The target is a serine/threonine-protein kinase from Bacillaceae.

Target sequence: MSLLVTTELKFKQIKEIGQEGKNSDVHLVHDPQLNAELVVKRIKKDSMKVEEYFKEAHILYNYPHPNIVEINYASSEEDYVYIAMPHYKNGSINSLMEQKSLTIREIIQYSLDFLLGLHFIHTQGLIHFDVKPTNILINHSNRALITDFGLAKYIDVDATAIPEMTYMPQQTPESLTQQDLTLHADIYQSGITLYRMCNGNDVFRQQLSQYHSMDAFDDAVKKGTFPNRKFYLPHVPKSLIKVINDMMEPDPDKRPQNLLITINALSKIDKNLDWEYTIDKESRTEVWSLEKEKTKDSIILSFNGQEWSTKGEKLLKTSGNTQQIHAFKHTSITSQADAYNIIAKLISNHT

Starting minibinder: SALEEFLKKLEEMKEDTERYIAGEMSRDEFIEKIDEFRREILEIAKEAGDDDLYKFLDDFEEVAEFAPDFPQEARLFLENTIKVVKKRLAKL

Here is the predicted structure of the unmutated complex.
Amino acid sequence: MSLLVTTELKFKQIKEIGQEGKNSDVHLVHDPQLNAELVVKRIKKDSMKVEEYFKEAHILYNYPHPNIVEINYASSEEDYVYIAMPHYKNGSINSLMEQKSLTIREIIQYSLDFLLGLHFIHTQGLIHFDVKPTNILINHSNRALITDFGLAKYIDVDATAIPEMTYMPQQTPESLTQQDLTLHADIYQSGITLYRMCNGNDVFRQQLSQYHSMDAFDDAVKKGTFPNRKFYLPHVPKSLIKVINDMMEPDPDKRPQNLLITINALSKIDKNLDWEYTIDKESRTEVWSLEKEKTKDSIILSFNGQEWSTKGEKLLKTSGNTQQIHAFKHTSITSQADAYNIIAKLISNHT
Amino acid sequence: SALEEFLKKLEEMKEDTERYIAGEMSRDEFIEKIDEFRREILEIAKEAGDDDLYKFLDDFEEVAEFAPDFPQEARLFLENTIKVVKKRLAKL
């Protein structure tokens, strides 16, 4: 005997938060039975096959993983299909990156999280094709989850076509030459994502803004000159730089062969983990701070209109008093690059 | 077609972006042009039920927010999208 039941789903709409795909809308709702806020995607039915309505839900349901977004349920009625998923109130990695610069510890933690989810997807023969900071959500436990499988392809069924409407700033070199679909595309996009997490989106946008034609931009992507593999903020350790640059190799055969290699390399990084970076672009003041048990030590980089200088400050937490760290003081620095080299050495030596 | 209408709006927004880069448009004017463009694309997407237009709007959201400070990024993004849409129109 089969069990067949009809049940009722009721949502109290809080607000409509978007429109996505194939006559669909997205709502933040309250589910009174769960007493919880959910995100509900509502899709108007038409003459399409049932499998097409549930494509993303089938991927999420068939490949559950702690670092992949989940669905709560999927249902249908005469006119509509409904896909319910948790509301991730903490937003995306991208949202966090717009609020602050991430520490190396945070970058490694979030990267290990989403790369584990992505690796699991790869073991199932699926390629994501849209790895970027906005598609990595942060849950209530401060763990990263990969989402948005709208461009995903199965290697053995869908592998003959590269998605046409990909996110331009993270397009792969091989997509510009019509090469075969491989898992290396996700590795490249993950590398770009880590580059952005390290250096910030403003650095990334500034580099992108230097190209005045698509031909120049495409050439830079193919040659590996965008993003600039030689630019990293000074607190980013060399071991992390190597991991990221290897992921961004223009030749897919020169990238790590799978994400386990990358995950293992990231897990071994133990340098500069807790330095915090801030920048005030108007004053051209940059600060690297290390929180310790009793003190907060800072390196302050300034530009006076003619030259750069650094100074060091130690905040004593008990008294609130400030002392100078004379070893951090350097003056008459003629370029920002030289200043960054000095700061990288100070950070490396002051762990 | 929806793609032809989309292409027309993309080219108009690219032209507006180029005028802003050239100093021929104020920051507030440019923001208004961006907002109008996004509303127009959303209407085209709704009428056509086209997933690619919704994907474009999602990808463009961040670019649009920062376009007044990074207008060259916005111009390149629009230029790339125009290239993709023209290629699709050439196929039918």
């Amino acid at each position: 005997m089969s069990l067949l039941v009809t049940t009722e789903l009721k949502f109290k709409q809080i607000k409509e938060i978007g429109q996505e795909g194939k006559n669909s809308d997205v709502h933040l709702v309250h589910d009174p039975q769960l007493n919880a806020e959910l995100v509900v995607k509502r899709i108007k039915k038409d003459s399409m096959k049932v499998e097409e309505y549930f494509k993303e839900a089938h991927i999420l349901y068939n490949y559950p993983h702690p670092n992949i977004v989940e669905i709560n349920y999927a249902s249908s009625e005469e006119d509509y299909v409904y896909i319910a998923m948790p509301h991730y109130k903490n937003g995306s990695i991208n949202s966090l990156m717009e609020q602050k610069s991430l520490t190396i510890r945070e970058i490694i933690q979030y990267s290990l999280d989403f790369l584990l989810g992505l690796h699991f997807i790869h073991t199932q023969g699926l390629i994501h094709f849209d790895v970027k900071p906005t598609n990595i959500l942060i849950n209530h436990s401060n763990r990263a989850l990969i989402t948005d499988f709208g461009l995903a392809k199965y290697i053995d069924v869908d592998a003959t076509a590269i998605p046409e409407m990909t996110y331009m700033p993270q397009q792969t070199p091989e997509s510009l030459t019509q090469q075969d679909l491989t898992l290396h595309a996700d590795i490249y996009q993950s590398g770009i994502t880590l580059y952005r997490m390290c250096n910030g989106n403003d650095v990334f946008r500034q580099q992108l803004s230097q190209y005045h034609s698509m031909d120049a931009f495409d050439d830079a992507v193919k040659k590996g000159t965008f993003p600039n593999r030689k630019f990293y903020l000074p607190h980013v350790p060399k071991s992390l730089i190597k991991v990221i640059n290897d992921m961004m190799e223009p030749d897919p055969d020169k990238r790590p062969q799978n994400l386990l290699i990358t995950i293992n390399a990231l897990s071994k990084i133990d340098k500069n983990l807790d330095w915090e970076y801030t920048i005030d672009k108007e004053s051209r003041t940059e600060v690297w701070s290390l929180e310790k048990e009793k003190t907060k030590d800072s390196i302050i980089l300034s530009f006076n209109g003619q030259e750069w200088s650094t100074k060091g400050e130690k905040l004593l937490k008990t008294s609130g008093n400030t002392q100078q760290i004379h070893a951090f003081k350097h003056t008459s620095i003629t370029s920002q690059a030289d200043a960054y080299n000095i700061i990288a050495k100070l950070i490396s030596n002051h762990t | 077609s929806a793609l032809e209408e989309f292409l027309k709006k993309l080219e108009e927004m690219k032209e507006d972006t180029e005028r802003y880069i050239a100093g021929e448009m104020s920051r507030d004017e440019f923001i208004e042009k961006i907002d109008e463009f996004r509303r127009e694309i959303l209407e085209i997407a709704k009428e056509a039920g086209d997933d690619d237009l919704y994907k474009f709007l999602d990808d463009f959201e961040e670019v649009a927010e920062f376009a007044p400070d990074f207008p060259q990024e916005a111009r390149l993004f629009l230029e790339n999208t125009i290239k993709v849409v023209k290629k699709r129109l050439a196929k039918l």

All structures and outcomes here are a model's predictions, plausible but never checked by experiment.

The first trial made the binder mutations I41→V/K91→R. I41, in helix 2, had no steady target contact, while K91, in helix 4, formed a salt bridge with the target's E164. The modelled interface improved, and this became the parent sequence, the base for further mutations. V41 still had no partner and R91 kept the bridge, so the contacts did not explain the gain.

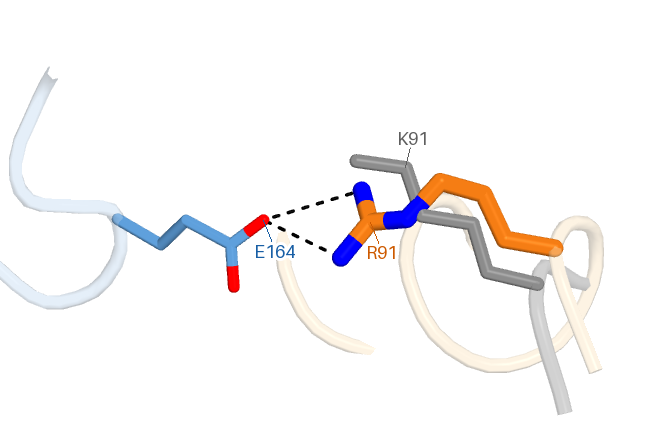
K91→R beside target E164, with the old side chain gray, the new one orange and the target blue. Only one of the repeated predictions is pictured each time, with dashes for its possible hydrogen bonds; a bond that most other predictions lack is treated as absent in the text.

Next came Y54→T/E62→Y/Q72→S. In helix 3, Y54 lay against target Q19, G21 and K22, and E62 bridged to R196 and R205; Q72 touched S209. The design ranked far lower. T54 reached only target E20, and S72 stayed on S209. Y62 made several hydrogen bonds but no salt bridges, suggesting that the two arginines prefer an acid.

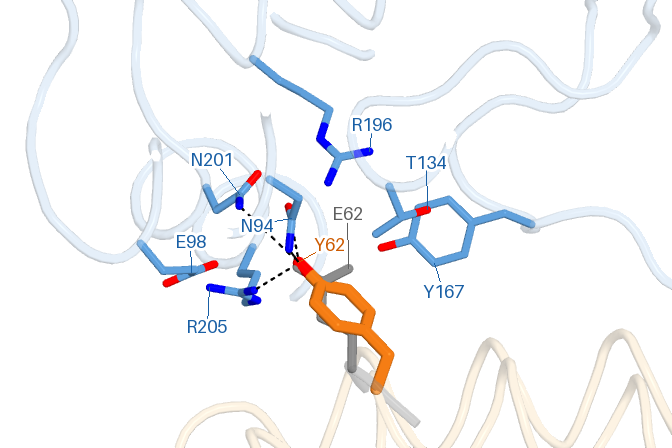
E62→Y among target N94, Y167, R196, N201 and R205.

F77→I/E79→K altered helix 4, where F77 rested on target Y167, M168 and P169, and E79 on M214. The modelled interface deteriorated sharply. K79 held on to M214 and bonded to the backbone of H212, but I77 retained only M168. The patch may need an aromatic ring's breadth.

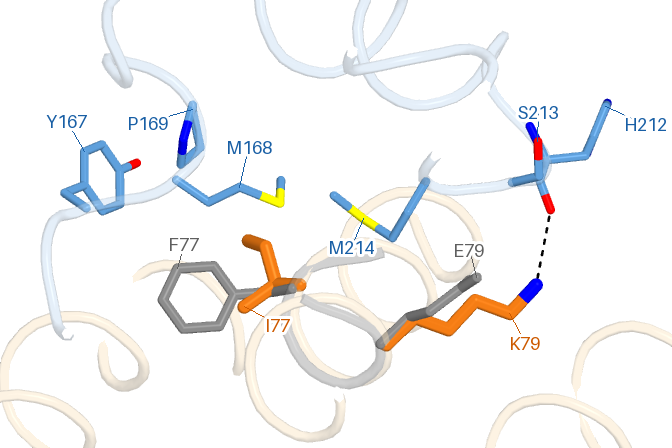
F77→I/E79→K with target Y167, M168, P169, H212 and M214.

In F66→H/R88→M, the original phenylalanine packed against target E98 and R205, and the arginine paired with E164. This came out ahead in the prediction and became the parent sequence. H66 added a hydrogen bond to R205, so a polar ring may suit these charged surroundings. M88 still touched E164, without the salt bridge.

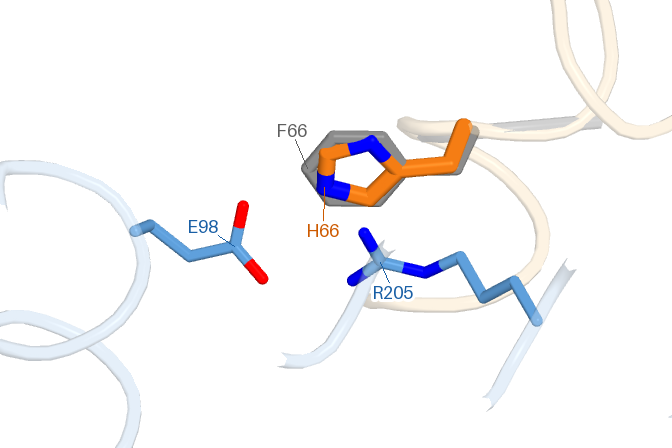
F66→H near target E98 and R205.

D51→H/D59→E replaced two aspartates in helix 3. D51 bonded to the backbone of target K22, while D59 bridged to K132, touched Y167 and lay near the like-charged D130. The pair was expected to reduce affinity greatly. H51 touched only E20, and binder K55 lost its packing on target L151 and M165. E59 kept the same partners, though its extra length may have crowded them. The cause remained unclear.

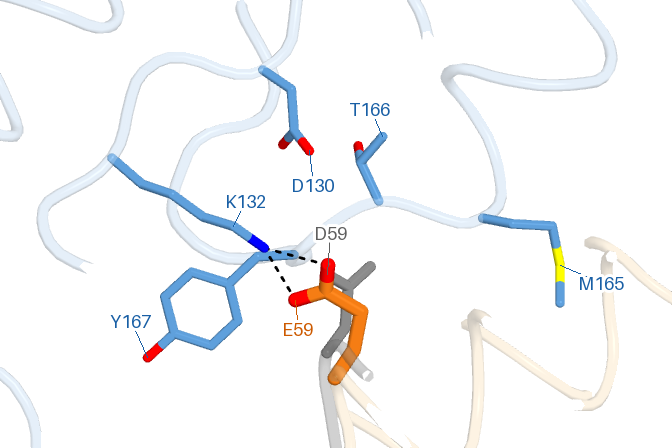
D59→E near target D130, K132 and Y167.

The next trial was D69→E/E73→V/K83→R. D69 had no steady partner, E73 packed on target L208 and bridged to R205, and K83 paired with D218. The design ranked higher and was carried forward as the parent sequence. E69 remained free, V73 packed on R205 and L208, and R83 added M214 to its D218 bridge. Binder L76 also gained target M168 and F217. Better nonpolar packing may have outweighed the lost salt bridge.

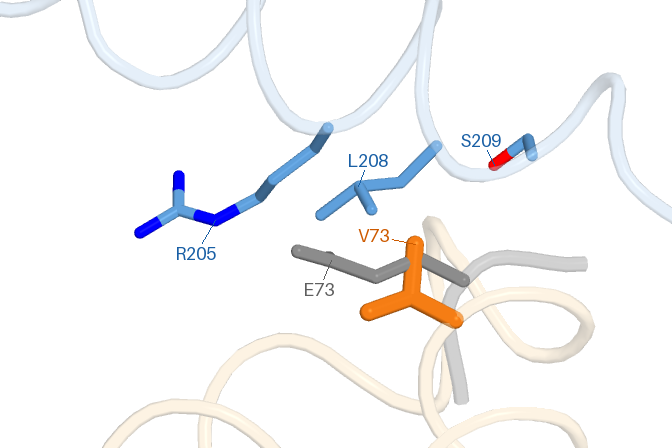
E73→V beside target R205, L208 and S209.

E62→S/L76→T changed the acid bridging target R196 and R205, and the leucine nestled among M168, S213, M214 and F217. It came out far behind in the prediction. S62 merely grazed R205, while T76 kept only M168 and bonded to the backbone of Y211. Lost charge pairing and lost hydrophobic contact could both have contributed.

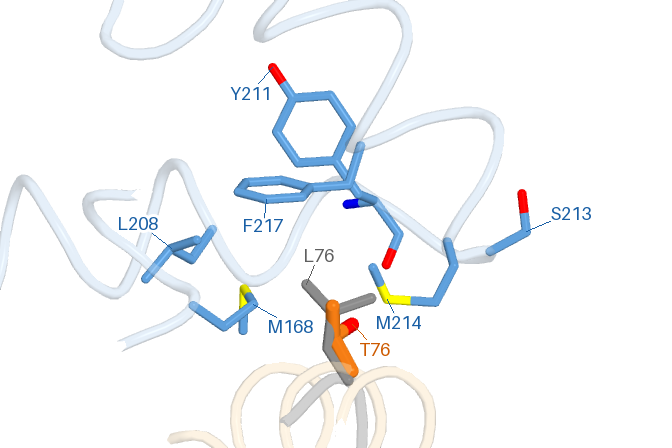
L76→T among target M168, Y211, S213, M214 and F217.

K46→R/G49→D/D51→A centred on the loop after helix 2. K46 and G49 lacked steady contacts, and D51 now sat near the target's like-charged E52. The ranking was essentially unchanged, so the parent sequence stayed. R46 hydrogen-bonded to target Q19, D49 bonded to N23, Y53 and the K22 backbone, and A51 touched nothing. Perhaps these bonds at the edge only replaced bonds to water.

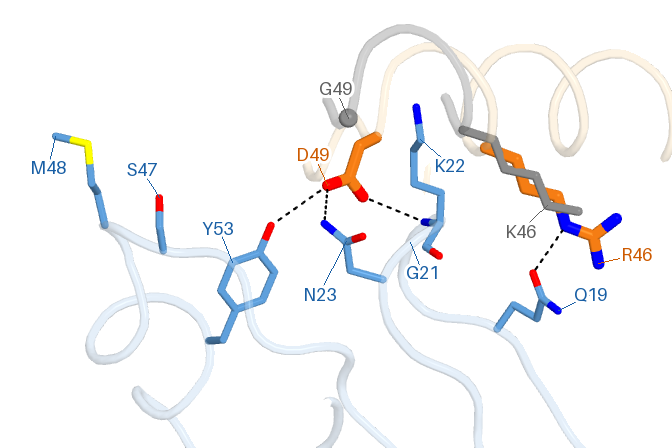
G49→D/K46→R with target Q19, K22, N23 and Y53.

With L76→Q/M88→I, the starting points were the leucine's hydrophobic patch and the methionine's contact with target E164. The modelled interface deteriorated badly. I88 preserved its contact, whereas Q76 left M168, M214 and F217 for the backbones of L208 and Y211. Those hydrogen bonds were probably a poor trade for nonpolar packing.

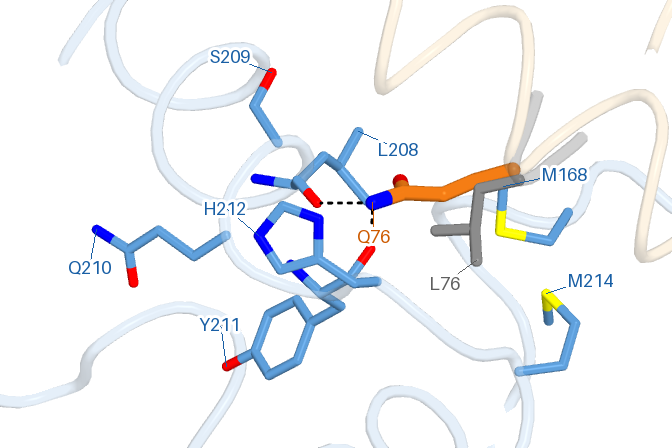
L76→Q near target M168, L208, Y211 and M214.

Y54→S/L76→V shortened the same leucine, along with a tyrosine that now only brushed target G21 and K22. A large reduction in affinity was predicted. S54 grazed target E20, and V76 touched M168 alone. Valine is hydrophobic too, so reach seemed to matter at position 76.

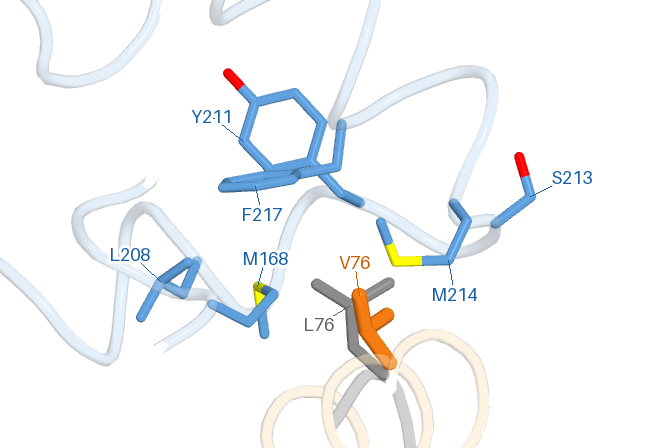
L76→V among target M168, S213, M214 and F217.

Y54→F/V84→I revisited that lightly engaged tyrosine and changed a valine resting on target E164. The design ranked about level with the parent sequence and was not kept. F54 packed on target E20 and G21, and I84 added M165. Both conservative swaps appeared tolerable.

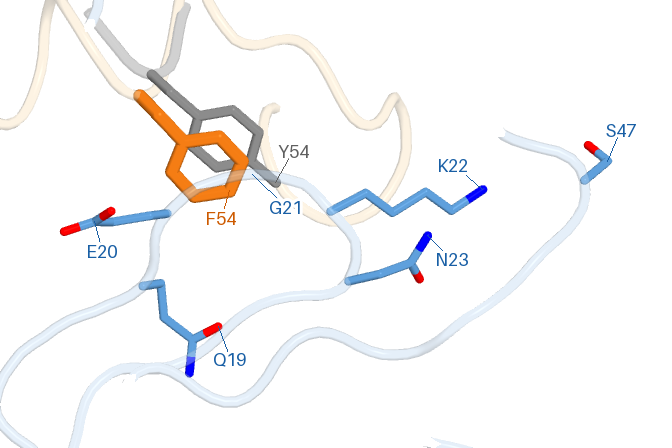
Y54→F near target Q19, E20, G21 and K22.

F70→Y/L76→T involved a loop phenylalanine lying on target D202 and R205, plus the leucine on M168, S213, M214 and F217. It came out behind in the prediction. Y70 gained a hydrogen bond to D202 and contact with Q206. T76 kept M168, M214 and F217 this time and again bonded to the Y211 backbone, but likely filled the patch less well than leucine.

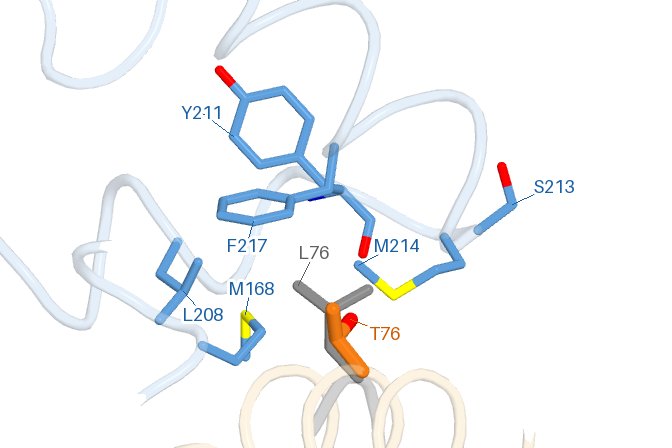
L76→T beside target M168, Y211, M214 and F217.

In L57→F/R91→K, the leucine had no steady target contact and the arginine bridged to E164. The prediction hardly moved, and the parent sequence was retained. F57 found no partner and K91 kept the bridge, suggesting that either positive residue could serve there.

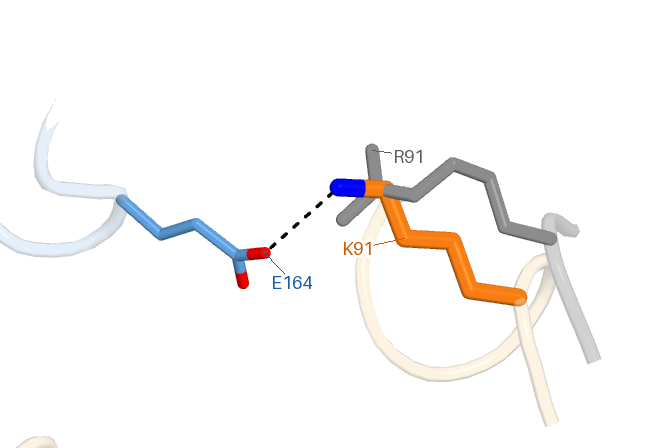
R91→K beside target E164.

L57→V/E62→K changed that leucine again, along with the glutamate bonded to target Y167, R196 and R205. The design ranked lower. V57 stayed off the target, and K62 only skimmed N94 and T134. The charge reversal was the likelier cause, since it removed both salt bridges and placed a lysine near two arginines.

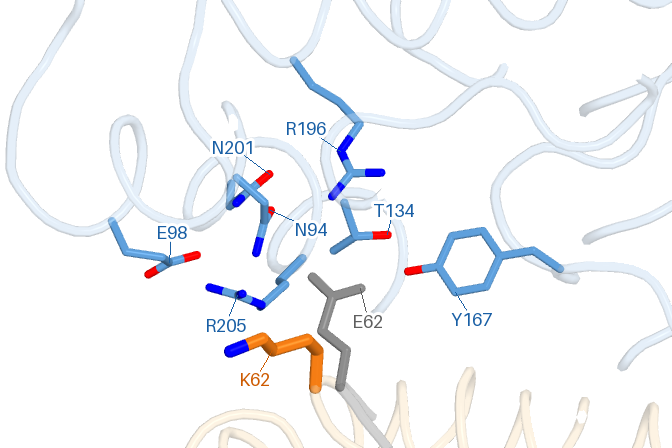
E62→K among target N94, T134, Y167, R196 and R205.

E62→D/N80→H shortened the same glutamate and replaced an asparagine packed on target M168 and M214. The modelled interface held roughly steady, and the parent sequence stayed. H80 kept both methionines. D62 lost R196 and Y167 but still bridged to R205, so one well-placed salt bridge may have been enough.

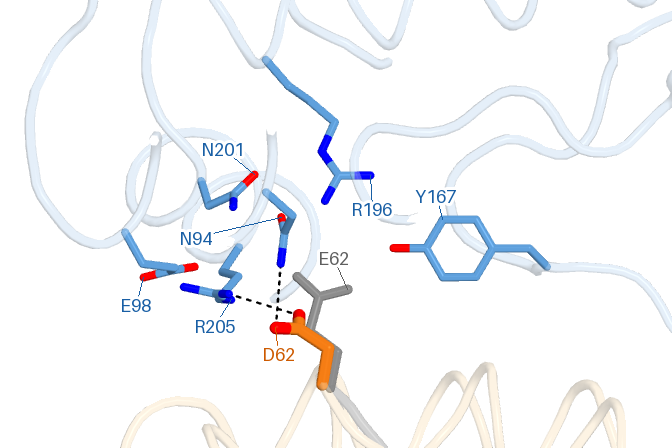
E62→D near target Y167, R196 and R205.

The best design overall carried I41→V/F66→H/D69→E/E73→V/K83→R/R88→M/K91→R. It ranked far higher than the start, with a confidently predicted interface.

Final sequence: SALEEFLKKLEEMKEDTERYIAGEMSRDEFIEKIDEFRREVLEIAKEAGDDDLYKFLDDFEEVAEHAPEFPQVARLFLENTIRVVKKMLARL

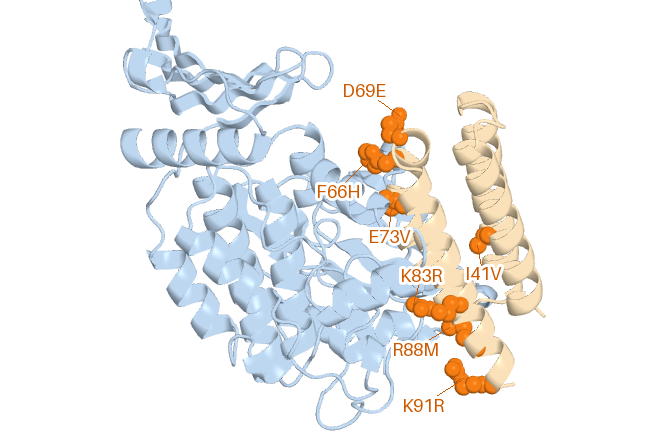
The final complex, with the target pale blue, the binder pale orange and side chains differing from the start shown as orange spheres.

Because the mutations came in groups, individual roles remain inferences. The predictions favored a hydrophobic centre on binder helix 4: leucine at 76 against target M168, M214 and F217, and phenylalanine at 77 against Y167, M168 and P169. Around target R205, they favored an acid at binder position 62, with H66, F70 and V73 packed alongside. Further charge pairs framed this centre: binder K55 with target D130, D59 with K132, R83 with D218, and lysine or arginine at 91 with E164.

The predictions argued against smaller or polar residues at 76, isoleucine at 77, a neutral or positive residue at 62, and the combination D51→H/D59→E. Extra hydrogen bonds from positions 46 and 49 brought no clear benefit. In the model, this target favored a well-filled hydrophobic patch and matched charges over simply adding contacts.